# Designing an antibody against a DUF4365 domain-containing protein

The antibody covers a largely helical surface where exposed leucine and methionine side chains lie among charged residues. This surface belongs to the target, a DUF4365 domain-containing protein from Nitrospiraceae, and the sequence shown may be just one domain of it.

Target sequence: MRSHTTHPLAAYSPDPALALRREMLVTSLFKYVAEIQEIEDGYAFKFRRSELLILRIADYIVFEDQHSPQLMFVLVSEPNDGVVWLQVRGSESEKEHIRTAYMPHKMCARPPA

Starting antibody Fv: VH: QVQLQESGPGLVKPSETLSLTCTVSGFSISGSKMHWVRQAPGKGLEWLGVINYKGNALYNTPFTSRLTISVDTSKNQFSLKLSSVTAADTAVYYCARTRNGDGFHWGQGTLVTVSS VL: EIVLTQSPDFQSVTPKEKVTITCRASQSILDEVHWYQQKPDQSPKLLIKHASTLESGIPSRFSGSGSGTDFTLTINSLEAEDAATYYCQQQFDLPYTFGQGTKLEIK

Predicted complex (target, then binder):
């Protein structure tokens, strides 16, 4: 199972300051999620188009690359002033952990500014 | 009903430790983050730090060496300790609650004076 | 650190008039601004959250607008009890910071 000291979303317990930082980053970004779609290997989170939200998604990806290396993060910017997506992808077992970590009981969609 | 109440000594001597407690009632603390903010007399508001119900804390940079924020979930209490105080630490100290990134809901505040 | 600059610092206002207070952030912060009212010897009270959402129990004469760097608190028909100091706050990034305050007095 574990060969590379993997840290799935469900294996949550390390540095207390890091844990609180992650919690606040997730809350700060995912409150802007307008729609959630299930995809084959994960979930796609829809955001309104905003330069600042795109940058915040990228900043979040940088953070998670260090702390969830087993997951794939995809930033999608649709053409013609289209919407923006963050996709979080992984194995089938990771898909349920993604759902638990990021899904609606922790997020409340808000109207864009 | 839903209340945040700060308590502690109103007078602290220089070089000693300021110690305050915030008692929470009317809701479960597991869905909240607790903040400490202070306001020197006639001055603006200064954010000190934040803690969650698990005891994980973050501090404003100037206070990282002197400030400890802690939680006792069995008593629904959050505490602040600020060491090595000076007259510049004289202020009204507030605890405040956030839920899901919403704005602050504040306690009544308690004045702490640092004086010999 | 994100600096919030309020304008004006002080305003003396006649009852029933419209009052506008501005808050400018040193960088874009989306709509992550909250507004508080603080009366003398009292704690701050949340008025507006997320730039424009009125907090439950706050009179509808209070409203907020803006996004990015420029935010506005409006009191559409000032009442005598609205004499207070008003603060904006950002919760976009730590450390959380407040504007310097705007004091309103009633003529």
């Amino acid at each position: 199972m574990r060969s590379h000291t993997t840290h799935p979303l469900a294996a949550y317990s390390p540095d207390p300051a890091l844990a609180l930082r992650r919690e606040m980053l997730v809350t700060s970004l995912f409150k802007y999620v307008a729609e959630i779609q299930e995809i084959e290997d994960g979930y796609a989170f829809k955001f309104r188009r905003s330069e600042l939200l795109i940058l915040r998604i990228a900043d979040y990806i940088v953070f998670e690359d260090q702390h969830s290396p087993q997951l794939m993060f995809v930033l999608v910017s649709e053409p013609n002033d289209g919407v923006v997506w963050l996709q979080v992808r992984g194995s089938e077992s990771e898909k349920e952990h993604i759902r638990t970590a990021y899904m609606p009981h922790k997020m409340c969609a808000r109207p864009p500014a | 009903q839903v209340q945040l109440q700060e308590s502690g000594p109103g007078l602290v001597k220089p070089s000693e430790t300021l110690s305050l407690t915030c008692t929470v009632s009317g809701f479960s603390i597991s869905g909240s983050k607790m903040h400490w903010v202070r306001q020197a007399p006639g001055k603006g508001l200064e954010w000190l730090g934040v803690i969650n119900y698990k005891g994980n804390a973050l501090y404003n940079t100037p206070f990282t060496s002197r400030l400890t924020i802690s939680v006792d979930t069995s008593k629904n209490q959050f505490s602040l300790k600020l060491s090595s105080v000076t007259a510049a630490d004289t202020a009204v100290y507030y605890c405040a609650r956030t839920r899901n990134g919403d704005g602050f809901h504040w306690g009544q505040g308690t004045l702490v004076t640092v004086s010999s | 650190e994100i600096v919030l600059t309020q304008s004006p610092d002080f305003q003396s206002v006649t009852p029933k008039e419209k009052v506008t207070i501005t808050c400018r952030a040193s960088q874009s912060i989306l709509d992550e601004v909250h507004w508080y009212q603080q009366k003398p010897d009292q704690s701050p009270k949340l008025l507006i959250k997320h730039a424009s959402t009125l907090e439950s129990g706050i009179p509808s004469r209070f409203s907020g607008s803006g996004s990015g760097t420029d935010f506005t608190l409006t009191i559409n028909s000032l009442e005598a009890e609205d004499a207070a100091t008003y603060y904006c706050q950002q919760q976009f990034d730590l450390p959380y910071t407040f504007g310097q305050g705007t004091k309103l007095e009633i003529k």

Numbering runs sequentially along each chain, not by an antibody scheme. All structures, and all verdicts on whether a mutation strengthens, weakens or maintains binding, are computed rather than measured.

At the start, the heavy chain covers target Leu20, Glu23 and Met24, while the light chain reaches target Lys31, Tyr32, Leu52 and Arg56. Each candidate is made from the best design so far and replaces it only by ranking higher.

## 1. How does heavy-chain Gly101Arg fare?

It is predicted to impair binding and is dropped. This CDR-H3 glycine only grazes target Thr27 and Lys31. Arginine may be too large for the spot, but the candidate yields no reliable structure to confirm that.

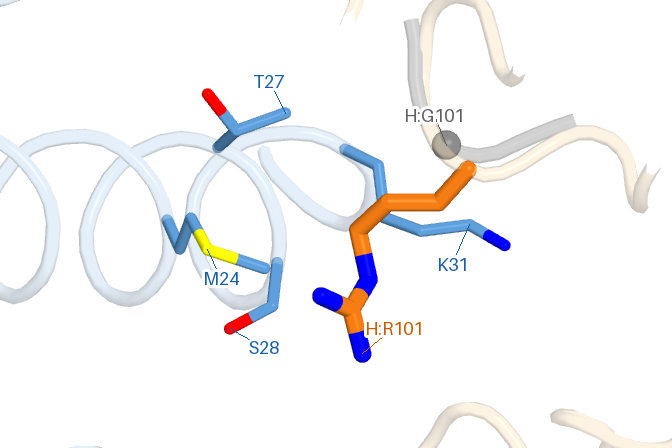
Heavy-chain Gly101Arg beside target Met24, Thr27, Ser28 and Lys31, with the old side chain gray, the new one orange and target residues blue. Dashes in these pictures mark polar contacts in a single prediction; the description keeps to bonds found in a majority of the models.

## 2. What does light-chain Val33Leu do?

It is predicted to be neutral. Neither side chain makes a lasting target contact from this CDR-L1 position, which may explain the indifference. Valine stays.

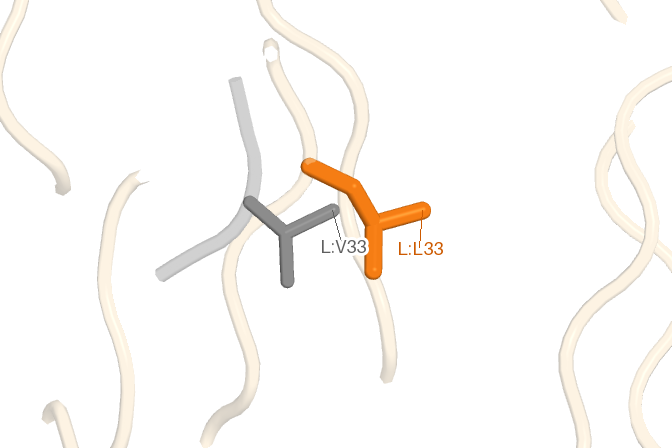
Light-chain Val33Leu, with no target residue close enough to draw.

## 3. What comes of heavy-chain Met34Leu?

The candidate ranks about level with the starting design. This CDR-H1 residue has no steady hold on the target before or after the hydrophobic swap, and methionine is retained.

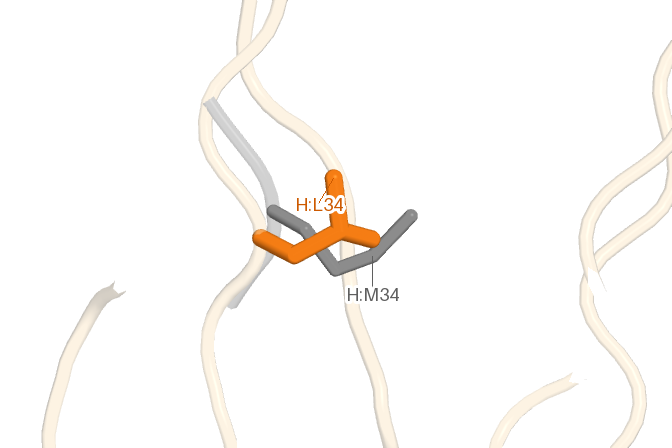
Heavy-chain Met34Leu, with no target residue near enough to show.

## 4. How does heavy-chain Asn56Val + Ala57Arg + light-chain Leu30Lys perform?

It ranks far lower and is discarded. Beforehand, heavy-chain Asn56 in CDR-H2 rests against target Pro16 and Leu20, and its neighbour Ala57 skims the surface. Light-chain Leu30 in CDR-L1 meets target Tyr32, Leu52 and Leu53, a hydrophobic patch that may suit lysine poorly. The candidate cannot be placed with confidence, and no single mutation can be blamed.

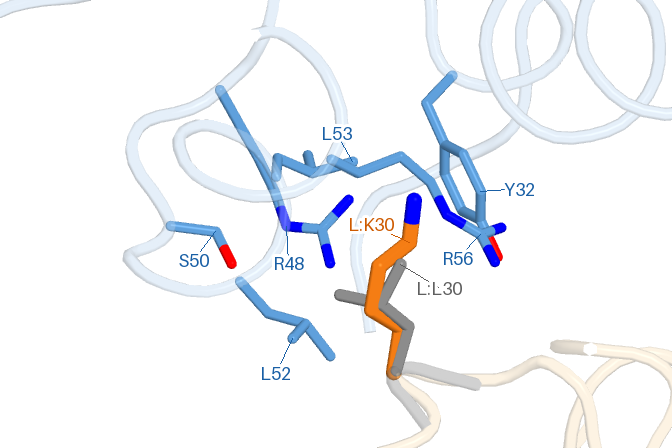
Light-chain Leu30Lys, laid onto the earlier pose, near target Tyr32, Leu52 and Leu53.

## 5. What is the effect of light-chain Glu32Asp?

It is predicted to improve binding and becomes the best design so far. The shorter CDR-L1 acid keeps its salt bridge to target Lys31 but gives up hydrogen bonding and packing with target Tyr32. Light-chain Asp31 also stops leaning on that ring. These losses do not explain the gain.

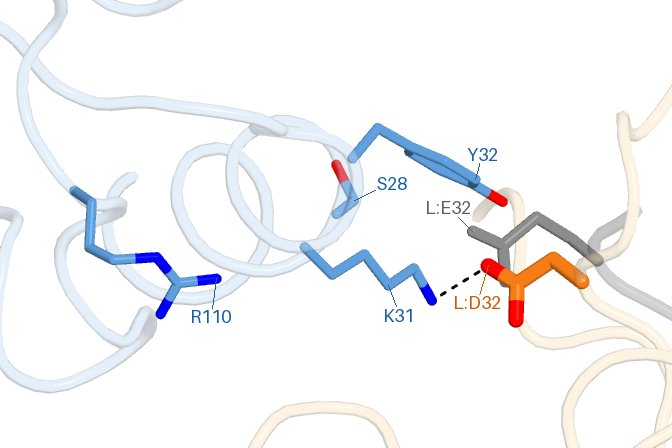
Light-chain Glu32Asp with target Ser28, Lys31, Tyr32 and Arg110.

## 6. How does light-chain Leu30Phe + Asp32Glu + Phe92Leu compare?

It outperforms the best design so far in silico, and all three mutations carry forward, including the return to glutamate. The antibody shifts on the target. Light-chain Phe30 lies across target Leu52, Leu55, Arg56 and Asp59, where a broad ring can plausibly cover both the leucines and the arginine's stem. The acid at light-chain position 32 switches its salt bridge from target Lys31 to Arg56, while Leu92 in CDR-L3 gives up phenylalanine's packing and backbone hydrogen bond with that arginine.

Target Lys31 now pairs with heavy-chain Asp102 and hydrogen-bonds to the backbone of heavy-chain Asn100. Light-chain Asp31 trades target Tyr32 for Leu52, and light-chain Asp93 loses its salt bridge to target Arg56. Credit here belongs to the combination.

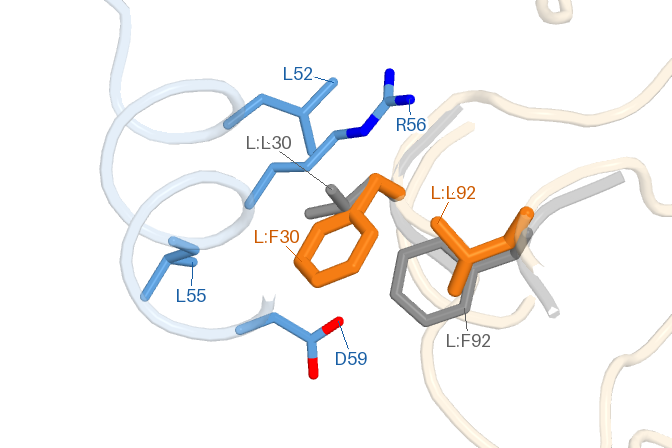
Light-chain Leu30Phe + Phe92Leu near target Leu52, Leu55, Arg56 and Asp59, with the old binder laid onto the new pose.

## 7. What follows from heavy-chain Asn100Asp + Asp102Glu + light-chain Phe30Val?

The set is predicted to be strongly deleterious and is rejected. Both CDR-H3 residues let go of target Lys31, although both are now acidic, so complementary charge alone seems insufficient. The small valine reaches target Leu52 and Arg56 but misses Leu55 and Asp59. Either loss could contribute.

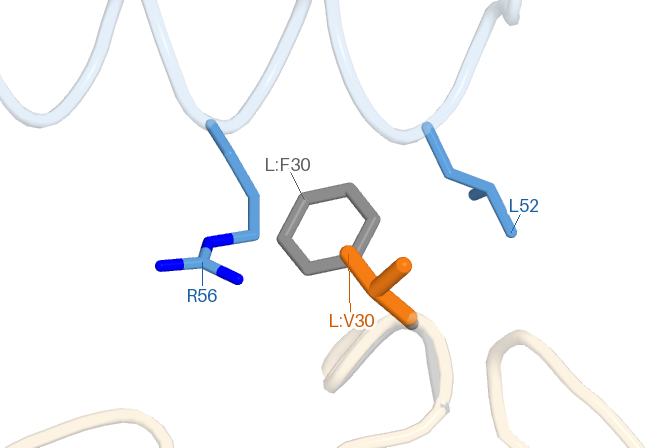
Light-chain Phe30Val near target Leu52 and Arg56, with the old binder laid onto the new pose.

## 8. How does heavy-chain Lys33Leu fare?

Predicted binding is essentially unchanged, so lysine stays. In CDR-H1, it lies along target Leu20, Glu23 and Met24 and forms a salt bridge with the glutamate. Leucine keeps only the methionine contact, but light-chain Leu92 and Leu94 pick up target Arg21, perhaps compensating.

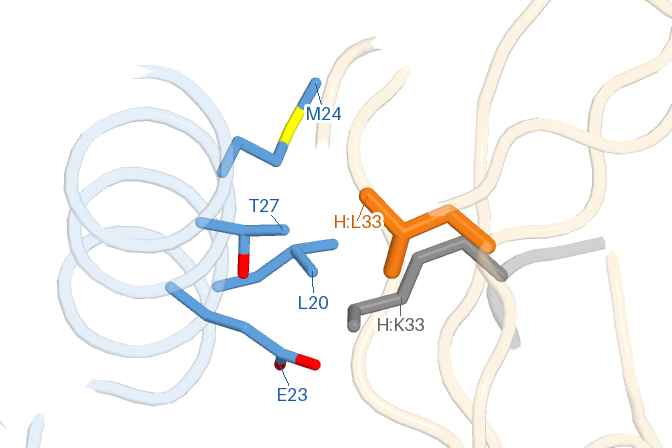
Heavy-chain Lys33Leu with target Leu20, Glu23, Met24 and Thr27.

## 9. What does light-chain Asp31Tyr do?

It underperforms in silico and is set aside. Aspartate touches target Leu52, whereas tyrosine also reaches Leu53 and hydrogen-bonds to target Arg48 and Ser50. Other light-chain contacts appear too, but light-chain Phe30 loses target Asp59. That loss may matter, and added contacts evidently do not guarantee a higher rank.

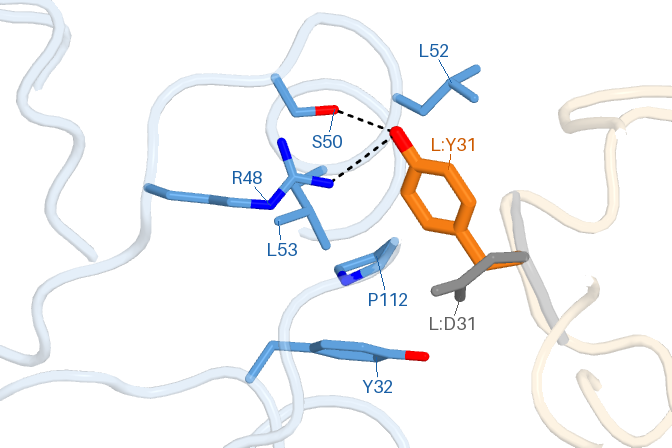
Light-chain Asp31Tyr near target Arg48, Ser50, Leu52 and Leu53, with the old binder laid onto the new pose.

## 10. Where does heavy-chain Lys33Leu + Met34Leu + light-chain Leu92Phe rank?

It ranks far lower and is not kept. Heavy-chain Leu33 again holds only target Met24, heavy-chain Leu34 makes no steady contact, and the restored phenylalanine settles against target Arg56. Each heavy-chain mutation is neutral alone in earlier candidates, so suspicion falls on the phenylalanine or on the mutations' interplay.

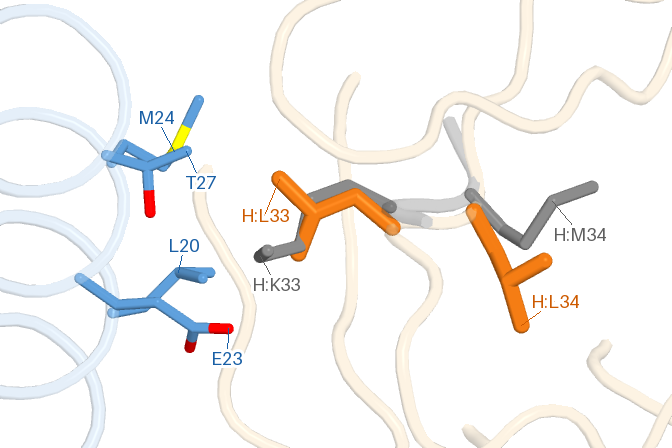
Heavy-chain Lys33Leu + Met34Leu with target Leu20, Glu23, Met24 and Thr27.

## 11. What comes of heavy-chain Gly101Trp?

It is predicted to impair binding severely, and glycine remains. Tryptophan spreads over target Met24, Thr27 and Ser28, but target Lys31 loses both its hydrogen bond to the glycine backbone and its salt bridge to heavy-chain Asp102. Light-chain Asp31 also leaves target Leu52. Together with the arginine result, this suggests that bulk here disturbs CDR-H3.

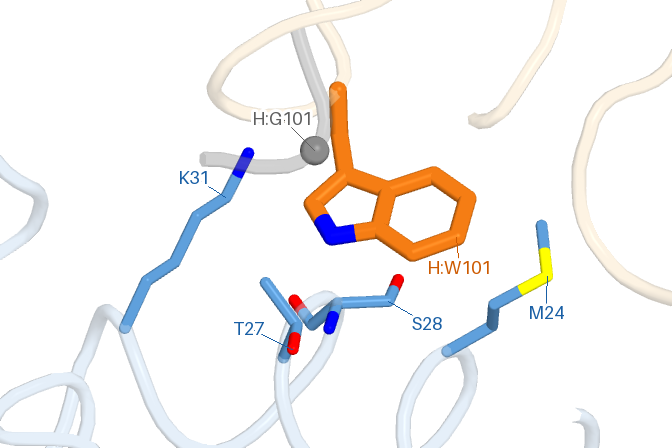
Heavy-chain Gly101Trp beside target Met24, Thr27, Ser28 and Lys31.

## 12. How does light-chain Leu94Phe perform?

It is predicted to be neutral and is not adopted. The CDR-L3 ring keeps leucine's contact with target Met24 and adds Arg21, while heavy-chain Asn56 slips off target Leu20. Gain and loss may cancel.

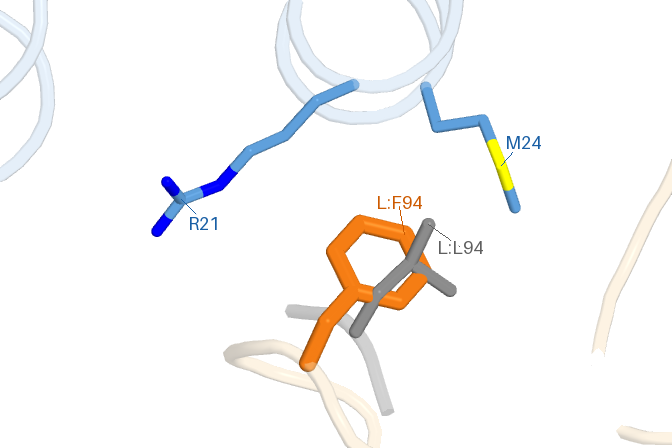
Light-chain Leu94Phe with target Arg21 and Met24.

## 13. What is the effect of light-chain Phe30Glu?

The candidate underperforms by a wide margin in silico and is discarded. No trustworthy pose emerges. A carboxylate is probably a poor substitute for a ring lying against target Leu52 and Leu55, and target Asp59 may repel it.

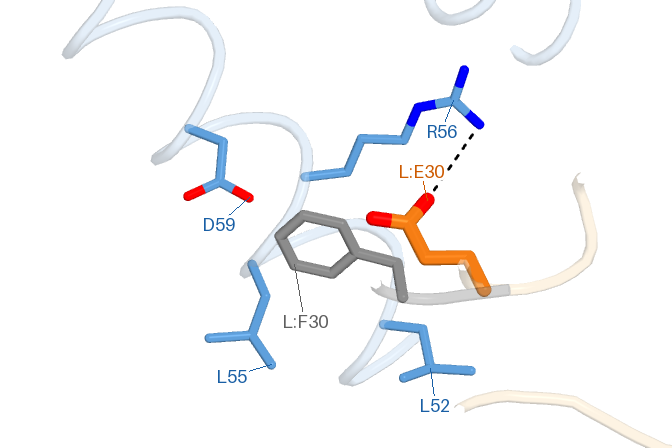
Light-chain Phe30Glu beside target Leu52, Leu55, Arg56 and Asp59.

## 14. How does light-chain Leu94Thr fare?

It is predicted to be beneficial and joins the best design so far. Threonine still touches target Met24. Elsewhere, light-chain Glu32 gains a hydrogen bond to target Ser28, and heavy-chain Asn56 and Leu58 leave target Leu20. A smaller side chain may let the light chain settle in a way that leucine and phenylalanine do not.

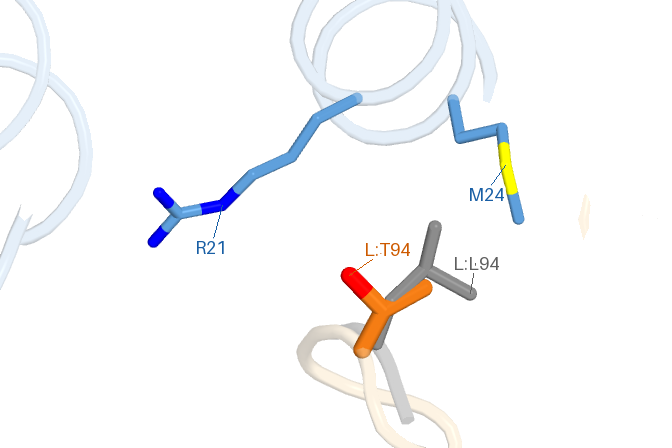
Light-chain Leu94Thr with target Arg21 and Met24.

## 15. What does light-chain Phe30Leu do?

It ranks far lower, so phenylalanine stays. Leucine keeps target Arg56 but loses Leu52, Leu55 and Asp59, and light-chain Glu32 no longer nestles against that arginine. This lone mutation isolates the ring's value in this design: hydrophobicity without its breadth appears insufficient.

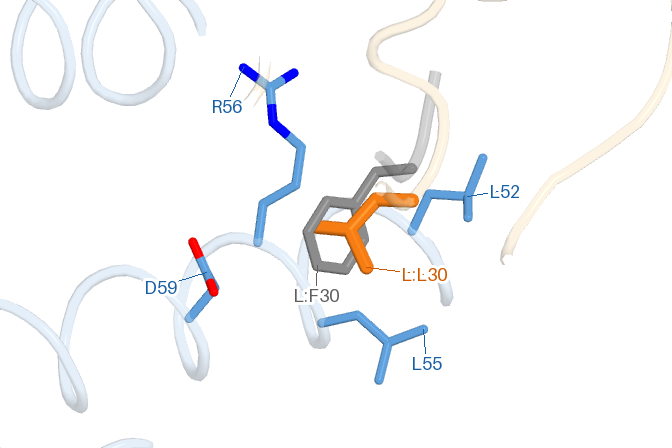
Light-chain Phe30Leu beside target Leu52, Leu55, Arg56 and Asp59.

## 16. How does heavy-chain Val50Phe + Gly101Tyr + light-chain Leu92Lys compare?

It is predicted to impair binding greatly and is dropped. Beforehand, heavy-chain Val50 in CDR-H2 sits against target Met24, while the other two residues merely brush the surface. The new rings may crowd the interface, but with three mutations and no dependable structure, the cause remains open.

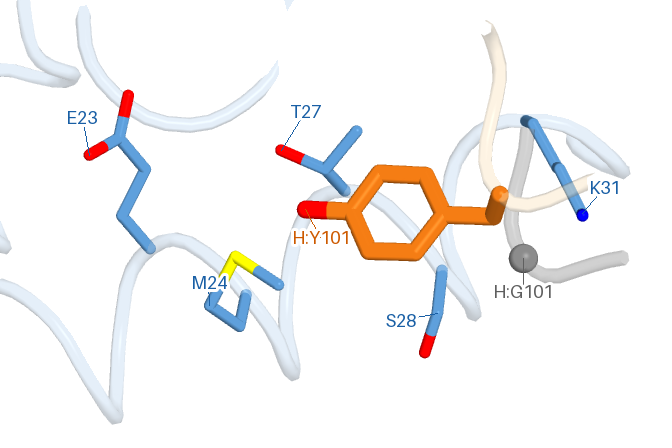
Heavy-chain Gly101Tyr near target Met24, Thr27, Ser28 and Lys31.

## 17. What follows from heavy-chain Lys33Asn + light-chain Phe30Leu + Thr94Leu?

The combination is predicted to be highly deleterious and is rejected. Heavy-chain Asn33 lacks the salt bridge to target Glu23, light-chain Leu30 scarcely reaches target Leu52, and light-chain Leu94 loses target Met24. The hydrogen bond to target Ser28 also disappears. Both leucines are disfavoured in single comparisons, so the asparagine's share is unknown.

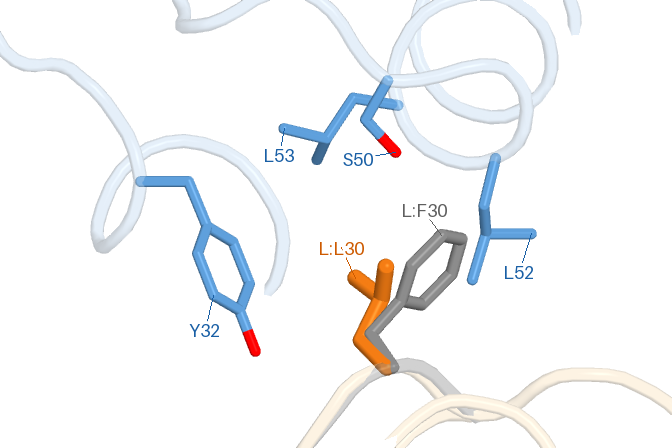
Light-chain Phe30Leu near target Tyr32, Leu52 and Leu53, with the old binder laid onto the new pose.

## 18. Where does light-chain His50Tyr rank?

It ranks lower, and histidine is retained. In CDR-L2, tyrosine preserves the hydrogen bond to target Lys31 and also presses against it, but heavy-chain Asn100 and Asp102 lose their bonds to that lysine. The larger ring may displace more useful partners.

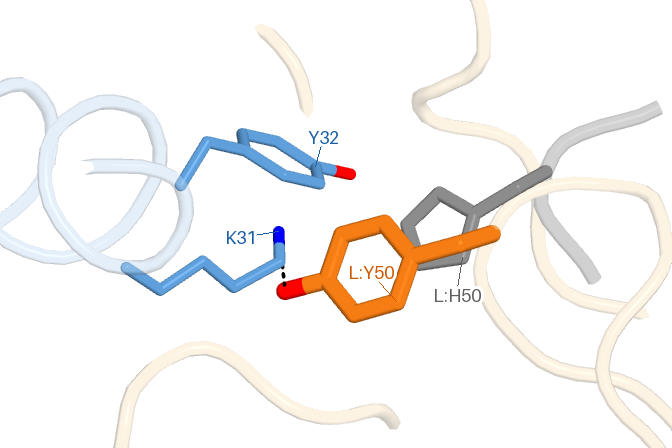
Light-chain His50Tyr with target Lys31 and Tyr32.

## The resulting design

Candidate 14 is the best overall. It carries light-chain Leu30Phe + Phe92Leu + Leu94Thr with an unchanged heavy chain and ranks far higher than the start. Its interface is predicted with moderate confidence.

Final sequence: VH: QVQLQESGPGLVKPSETLSLTCTVSGFSISGSKMHWVRQAPGKGLEWLGVINYKGNALYNTPFTSRLTISVDTSKNQFSLKLSSVTAADTAVYYCARTRNGDGFHWGQGTLVTVSS VL: EIVLTQSPDFQSVTPKEKVTITCRASQSIFDEVHWYQQKPDQSPKLLIKHASTLESGIPSRFSGSGSGTDFTLTINSLEAEDAATYYCQQQLDTPYTFGQGTKLEIK

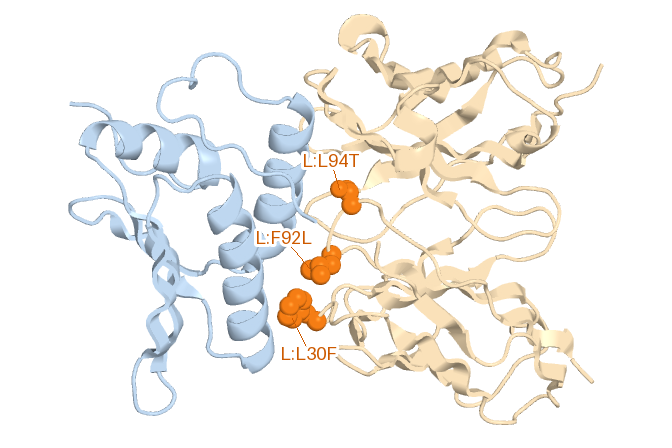
The final complex, with the target pale blue, the binder pale orange and side chains that differ from the start as orange spheres.

## What this target wants from a binder

Most clearly, the predictions favour phenylalanine at light-chain position 30, spanning target Leu52, Leu55, Arg56 and Asp59. Beside it, acidic light-chain Asp31 and Glu32 pair with target Arg56. Target Lys31 is held by heavy-chain Asp102, the heavy-chain Asn100 backbone and light-chain His50, with glycine preferred at heavy-chain position 101.

Target Met24 is surrounded by heavy-chain Lys33 and Val50 and light-chain Thr94 and Tyr96. Small threonine outranks leucine at light-chain position 94, while the heavy-chain Lys33 salt bridge appears dispensable. Leucine at light-chain position 92 belongs to the favoured combination but is never tested alone.

The predictions argue against shrinking or charging light-chain Phe30, adding bulk at heavy-chain Gly101, and placing tyrosine at light-chain positions 31 or 50. New contacts repeatedly fail to pay when they come at the expense of the phenylalanine's coverage or the bonds around target Lys31.